Q: Which surface of bacterial nucleoside 2-deoxyribosyltransferase does this 90-residue minibinder cover?

Target: MRIFIICSVRNVDAPYFDTVNAYARKLEIQGHRVHLPARDTNQNKPGITICRQNLENIRRADEVHIFYNGRSQGTHFDMGMAFSLGKPIVVVKNEPYGEGKSFPRMLDEWMVANGGTHSI

Starting binder: GDEKVRVLARRFKDGIYVNIQELPKGQKSGWENVGDLSFKTKSLKDKKKIKKLAKKFQKKILKAVKANGFELSEERKEKLLSVLMKLIAQ

A: It covers exposed strands around the target's Val90 to Val92 and His118 to Ile120, plus neighbouring loops and helices. All structures and outcomes here are computed, not measured. Mutations are in the binder, and each mutant is compared with the template, the best design so far.

Q: Phe12, in the binder's first strand, rests on target Met1, and loop residue Ser29 hydrogen-bonds to the backbone of target Tyr97. Should I prioritize F12R+S29G?

A: Yes, predicted binding rises sharply, and this becomes the template. Arg12 forms a salt bridge with target Glu63. Gly29 gives up its hydrogen bond, but neighbouring Gly30 gains one to target Asp108. Charge pairing and a more flexible loop may both help.

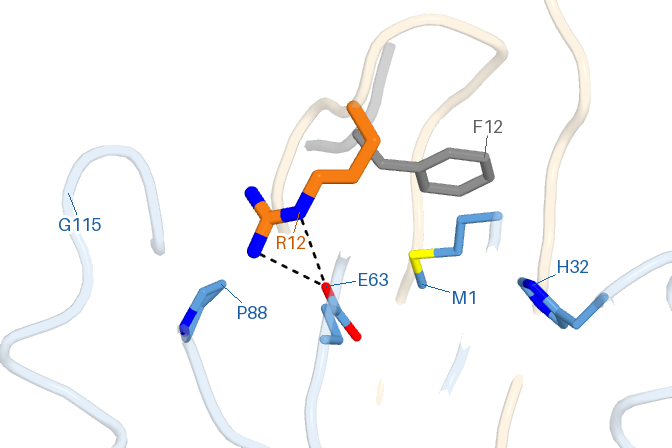
F12R near target Met1 and Glu63, with the old side chain gray, the new one orange and target residues blue. Each close-up shows one of several predicted models, with close polar atoms joined by dashes; some don't hold up in repeat predictions, and the text doesn't count them.

Q: In the binder's strands, Arg6 grazes target Asp108, Arg10 pairs with Glu63, Asn33 bonds backbone to backbone with Val92, and Lys40 skims Gln30. True or false: R6F+R10N+N33F+K40H binds about as well as the template?

A: False; predicted binding is far worse. Both phenylalanines find hydrophobic contacts, but Asn10 loses the salt bridge and Phe33's backbone bond shifts to target Val91. Either loss could matter.

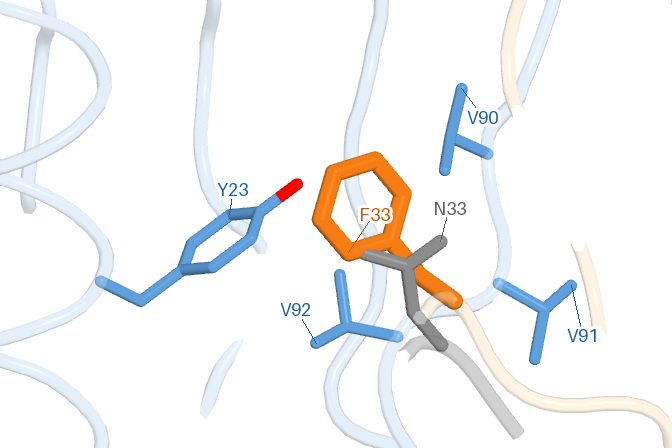
N33F beside target Tyr23, Val90, Val91 and Val92.

Q: In the binder's second helix, Leu80 touches target Ile120 and Lys86 touches His118. Is L80F+K86L good or bad for binding?

A: Bad, by prediction. Phe80 still meets Ile120, while Leu86 hardly reaches His118. Binder Asp36 and Ser38 lose hydrogen bonds to target Gln30, so the larger ring may shift the fit.

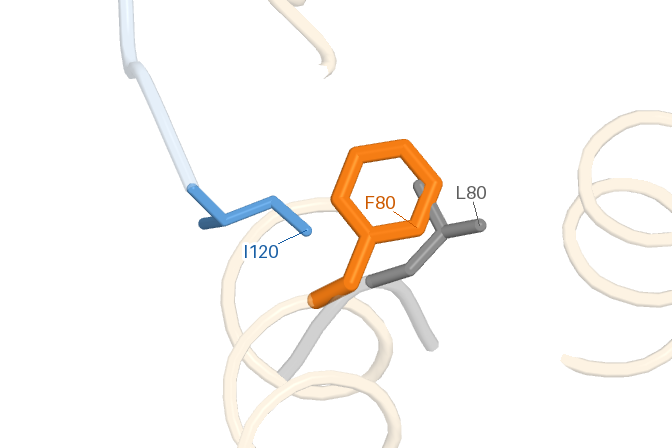
L80F against target Ile120.

Q: Binder Asp36, in the third strand, pairs with target Lys26 and bonds to Gln30. Lys86 touches target His118; Gly35 and Lys49 lack steady contacts. How does G35A+D36N+K49A+K86E rate for affinity?

A: Positive, the predictions say, and it becomes the template. Asn36 keeps the Gln30 bond without the salt bridge, Glu86 only grazes His118, and binder Arg12 gains target Met1. These contacts don't readily explain the gain.

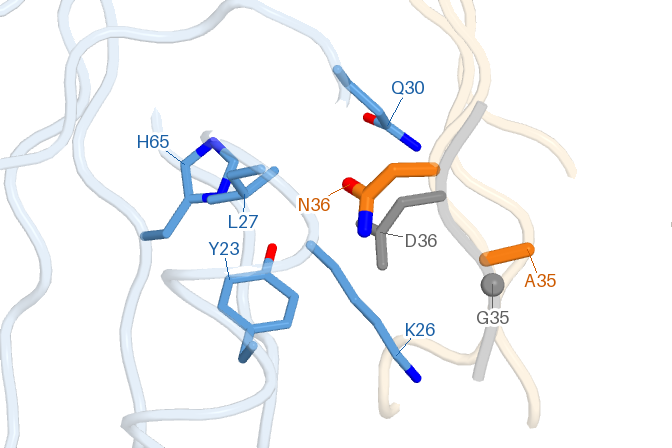
D36N+G35A near target Tyr23, Lys26 and Gln30.

Q: Binder Arg6 lightly brushes target Asp108 and Met111, and Leu87, in the second helix, lies against His118. Should I prioritize R6K+L87V?

A: No particular reason; predicted binding is about unchanged. Lys6 stays peripheral and Val87 nearly loses His118, suggesting that this leucine contact is dispensable.

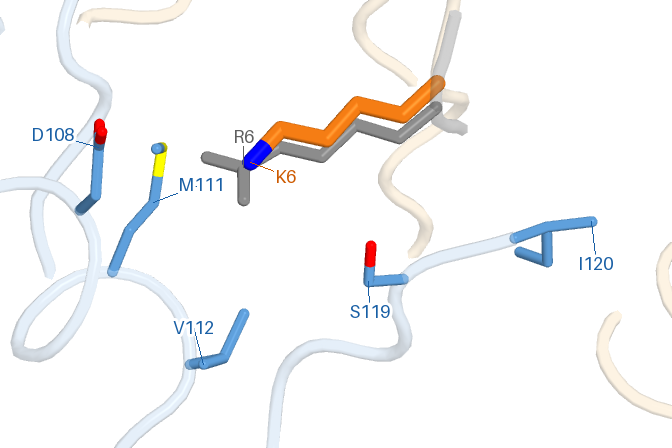
R6K near target Asp108, Met111 and Ser119.

Q: Binder Val7 pairs its backbone with target Ile120, and Leu87 touches His118. Does V7L+L87R bind about as well as the template?

A: No, it is predicted to bind worse. Leu7 adds contact with Ile120 as binder Arg76 loses its own, and Arg87 trades His118 for the backbone of target Gly116. Crowding is a possible cause.

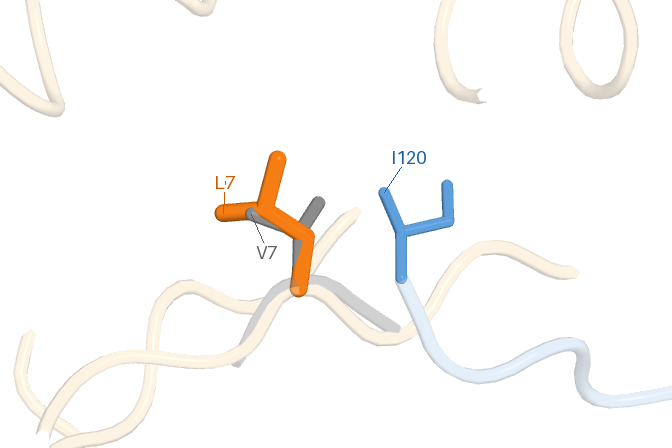
V7L beside target Ile120.

Q: Binder Glu32, in the third strand, forms a salt bridge with target Lys93 and bonds to Asn94's backbone. Leu87 meets target His118. Is E32Y+L87S good or bad?

A: Neither, as modelled, so the template stays. Tyr32 merely leans on Lys93, and Ser87 has no steady contact. Binder Arg6 gains a salt bridge with target Asp108, perhaps offsetting those losses.

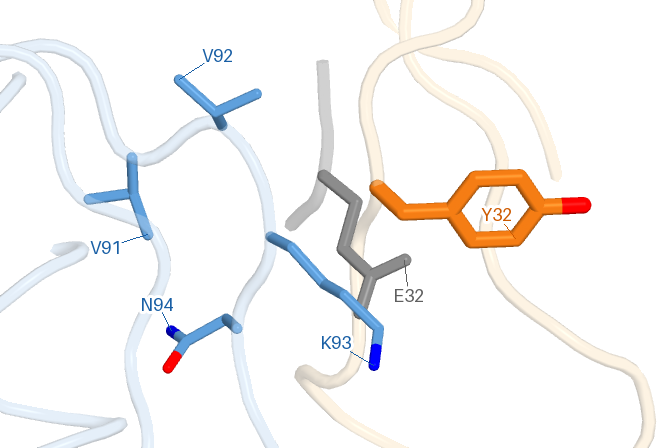
E32Y near target Lys93 and Asn94.

Q: Binder Arg6 skims target Asp108, while Lys79, in the second helix, bonds to Ser119's backbone and touches Ile120. How would you rate R6K+K79E?

A: Most likely null for predicted affinity. Lys6 makes only light contacts. Glu79 loses the hydrogen bond but still touches Ile120, so positive charge seems unnecessary there.

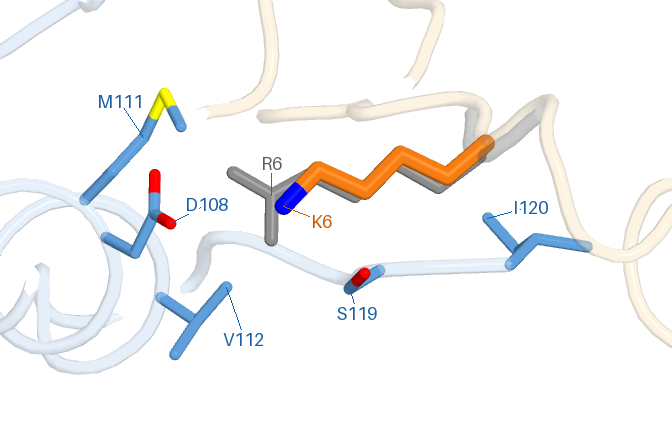
R6K near target Met111, Ser119 and Ile120.

Q: The backbone of binder Gly30 bonds to target Asp108, and that of Asn33 to Val92. Should I prioritize G30R+N33L?

A: No, predicted binding falls steeply. Arg30 lies against target Pro96 and Leu33 against Tyr23, and both backbone bonds disappear. The new side chain contacts probably cannot replace that pairing.

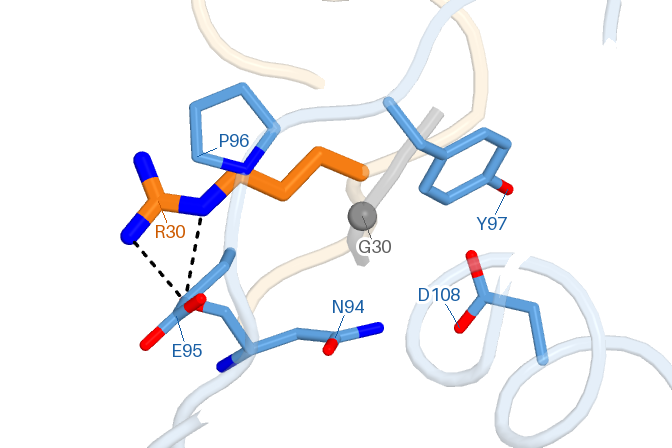
G30R near target Pro96 and Asp108.

Q: Binder Arg6 grazes target Asp108, Leu8 sits on Met111 and Ser119, Glu32 pairs with Lys93, and Asn33 with Val92. True or false: R6E+L8F+E32I+N33R matches the template?

A: False; computed binding is much weaker. Glu6 bonds to target Ser119 and Phe8 reaches Thr117, but Ile32 loses the salt bridge. Arg33 keeps its backbone bond yet approaches target Lys26, where like charges may repel.

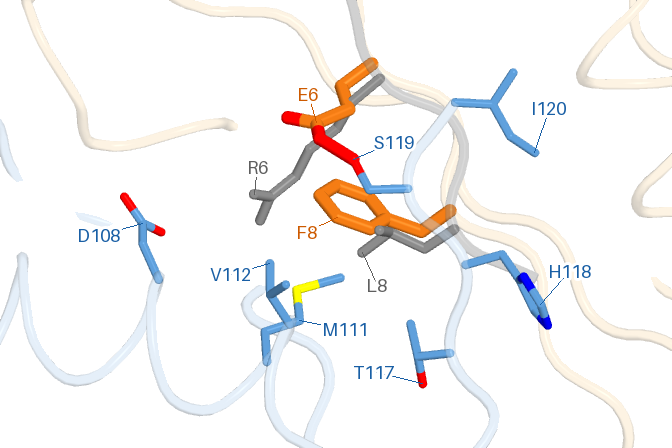
L8F+R6E near target Met111, Thr117 and Ser119.

Q: Binder Arg12 pairs with target Glu63, Gly29 brushes Tyr97, and Lys25 and Glu75 have no steady partners. Is R12F+K25E+G29S+E75K good or bad?

A: Very bad, by prediction. Phe12 touches only target Met1, while Ser29 regains its Tyr97 bond. This undoes the first mutant and supports the value of Arg12 and Gly29 together, without separating them.

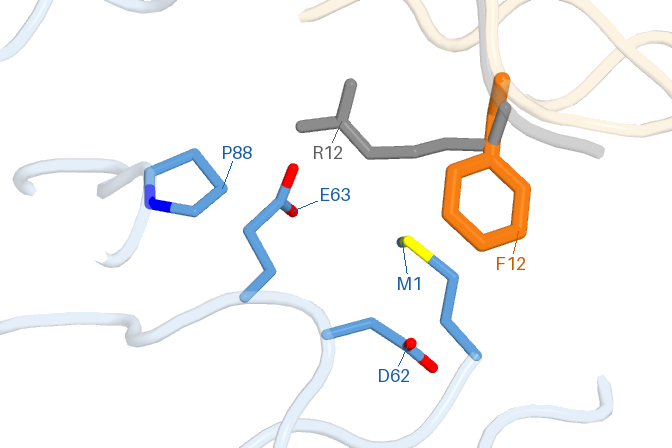
R12F near target Met1 and Glu63.

Q: Binder Glu32 engages target Lys93 and Asn94, while loop residue Leu44 has no steady contact. How does E32S+L44V rate?

A: Positive for predicted affinity, and it becomes the template. Ser32 only skims Lys93, and Val44 stays off the interface. Binder Arg6 now pairs with target Asp108, and Arg12 bonds to Gly115's backbone. Resettling may help, though similar shifts accompanied E32Y+L87S without a gain.

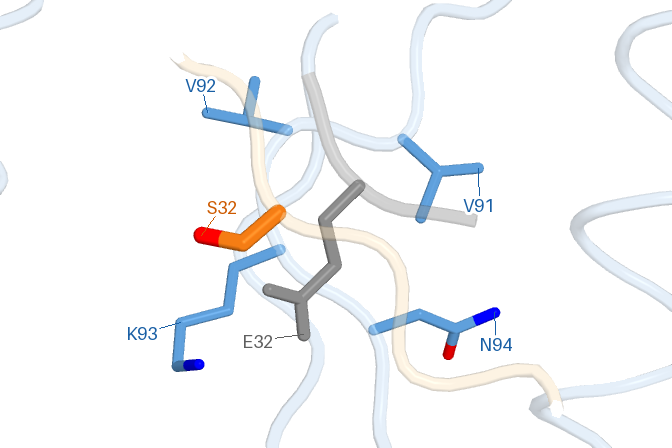
E32S near target Val92, Lys93 and Asn94.

Q: Binder Leu80 touches target Ile120, and Leu87 touches His118. Should I prioritize L80Y+L87F?

A: No, expected binding drops a long way. Both rings keep those partners, but binder Lys79 loses its bond to target Ser119. Aromatic bulk may displace the helix.

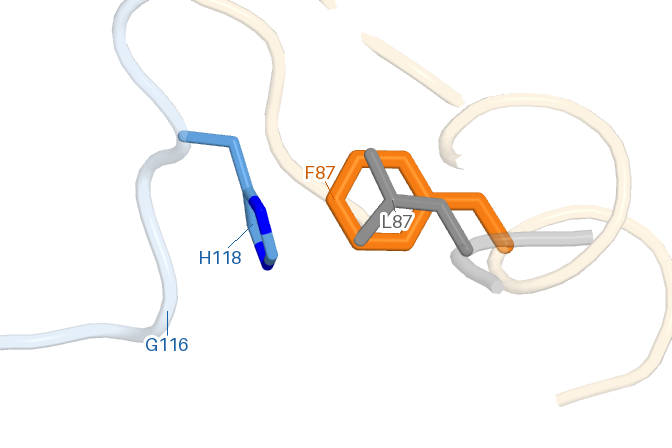
L87F near target Gly116 and His118.

Q: Binder Gly30 now skims target Asn94 to Pro96, and Arg76, in the second helix, bonds to Ile120's backbone. Does G30A+R76M bind about as well as the template?

A: Yes, about equally in the predictions, so the template stays. Ala30 nestles against target Glu95 and Pro96, and Met76 swaps the hydrogen bond for packing against Ile120, apparently an even trade.

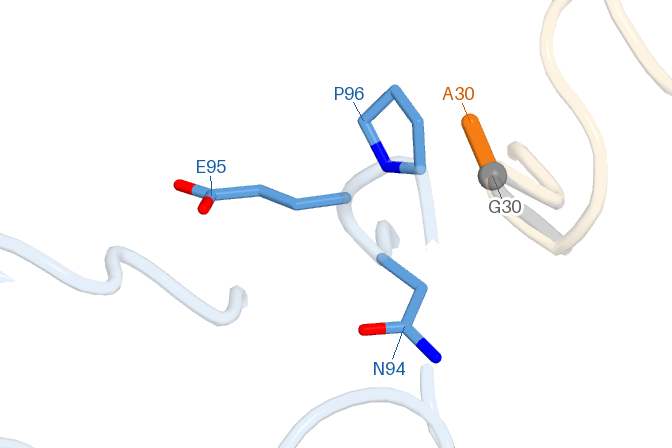
G30A beside target Glu95 and Pro96.

Q: Binder Val7 and Leu80 contact target Ile120, Arg10 pairs with Glu63 and touches Thr117, and Gly29 brushes Tyr97. Is V7S+R10K+G29L+L80I good or bad?

A: Predicted to be very bad. Ser7 and Ile80 retain Ile120, Leu29 meets Tyr97, and Lys10 keeps the salt bridge but loses Thr117. Binder Arg6 and Arg12 lose their bonds to target Asp108 and Gly115, suggesting a looser first strand.

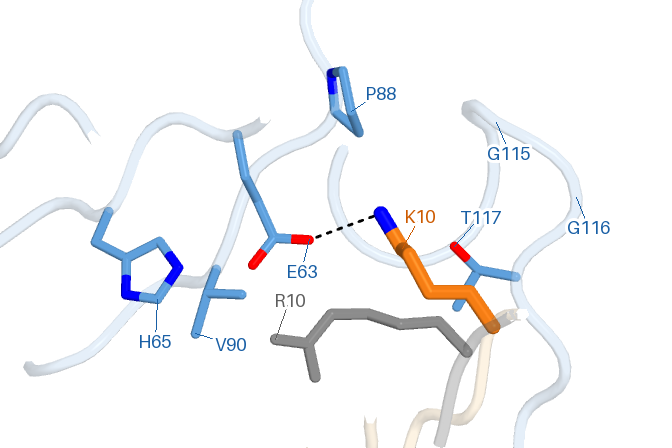
R10K near target Glu63 and Thr117.

Q: Binder Leu8 covers target Met111, Thr117 and Ser119, and Gly30 skims Pro96. Gln21, in the second strand, bonds to target Val91's backbone, and Asn33 to Val92's. How does L8I+Q21I+G30E+N33A rate?

A: Strongly negative for predicted affinity. Ile8 loses Thr117, Glu30 finds no steady partner, and Ile21 and Ala33 give up the bonds to Val91 and Val92. Releasing that strand edge is a plausible cause.

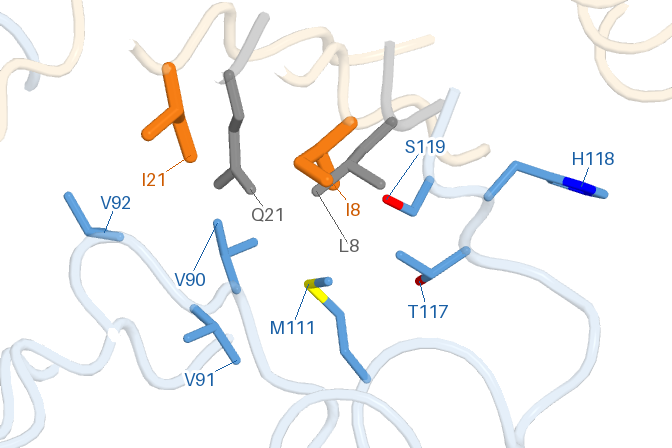
L8I+Q21I near target Val91, Val92, Met111 and Thr117.

Q: Binder Arg10 pairs with target Glu63, Tyr17 in the second strand rests on Met1 and His32, Asn33 holds Val92, and Leu87 touches His118. Should I prioritize R10I+Y17N+N33K+L87V?

A: No, predicted binding is far worse, and the binder cannot be placed reliably. L87V was tolerated earlier, so suspicion falls on the other three.

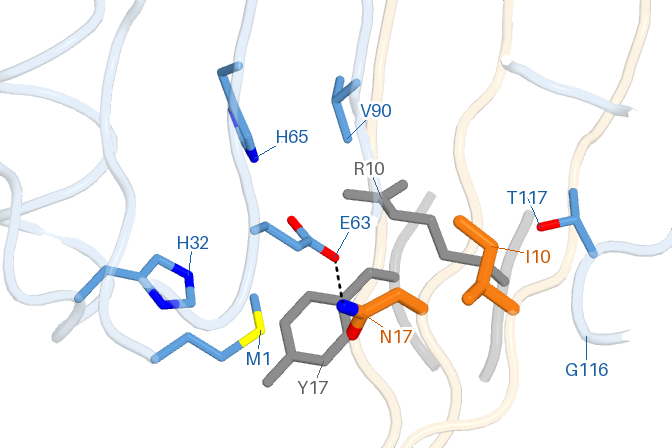
R10I+Y17N near target Met1, His32 and Glu63.

Q: Which design comes out best?

A: The one carrying F12R+S29G, G35A+D36N+K49A+K86E and E32S+L44V. It is predicted to bind far better than the start, with a confidently modelled interface.

Final binder: GDEKVRVLARRRKDGIYVNIQELPKGQKGGWSNVANLSFKTKSVKDKKAIKKLAKKFQKKILKAVKANGFELSEERKEKLLSVLMELIAQ

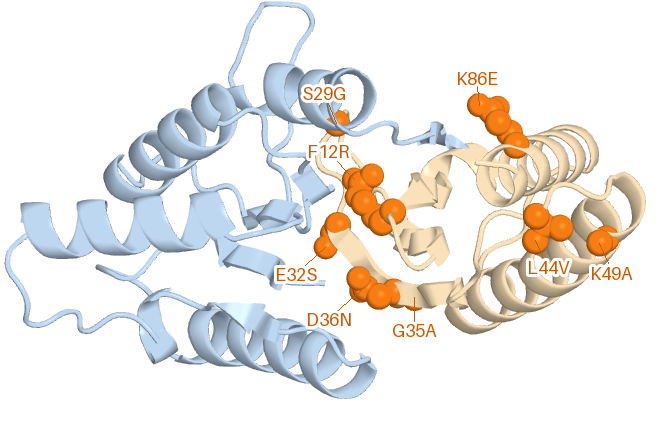
The final complex, with the target pale blue, the binder pale orange and side chains that differ from the start as orange spheres.

Q: What does this target want from a binder?

A: The predictions favor backbone pairing at two edges: binder Val7 and Ala9 with target Ile120 and His118, and binder Trp31 and Asn33 with target Asn94 and Val92, supported by Gln21's bond to Val91. They favor arginines at binder positions 10 and 12 facing target Glu63, Leu8 over target Met111, Tyr17 against target Met1 and His32, and Leu80 against target Ile120.

Small residues seem to suit binder positions 29 and 30, and Glu32's salt bridge appears dispensable. Positions 76 and 79 tolerate substitution, and position 87 accepts smaller side chains. The predictions discourage aromatic rings at 80, larger residues at 87, and replacing Asn33, which accompanies a large drop every time. Because the mutations always come in groups, each single-position preference remains an inference.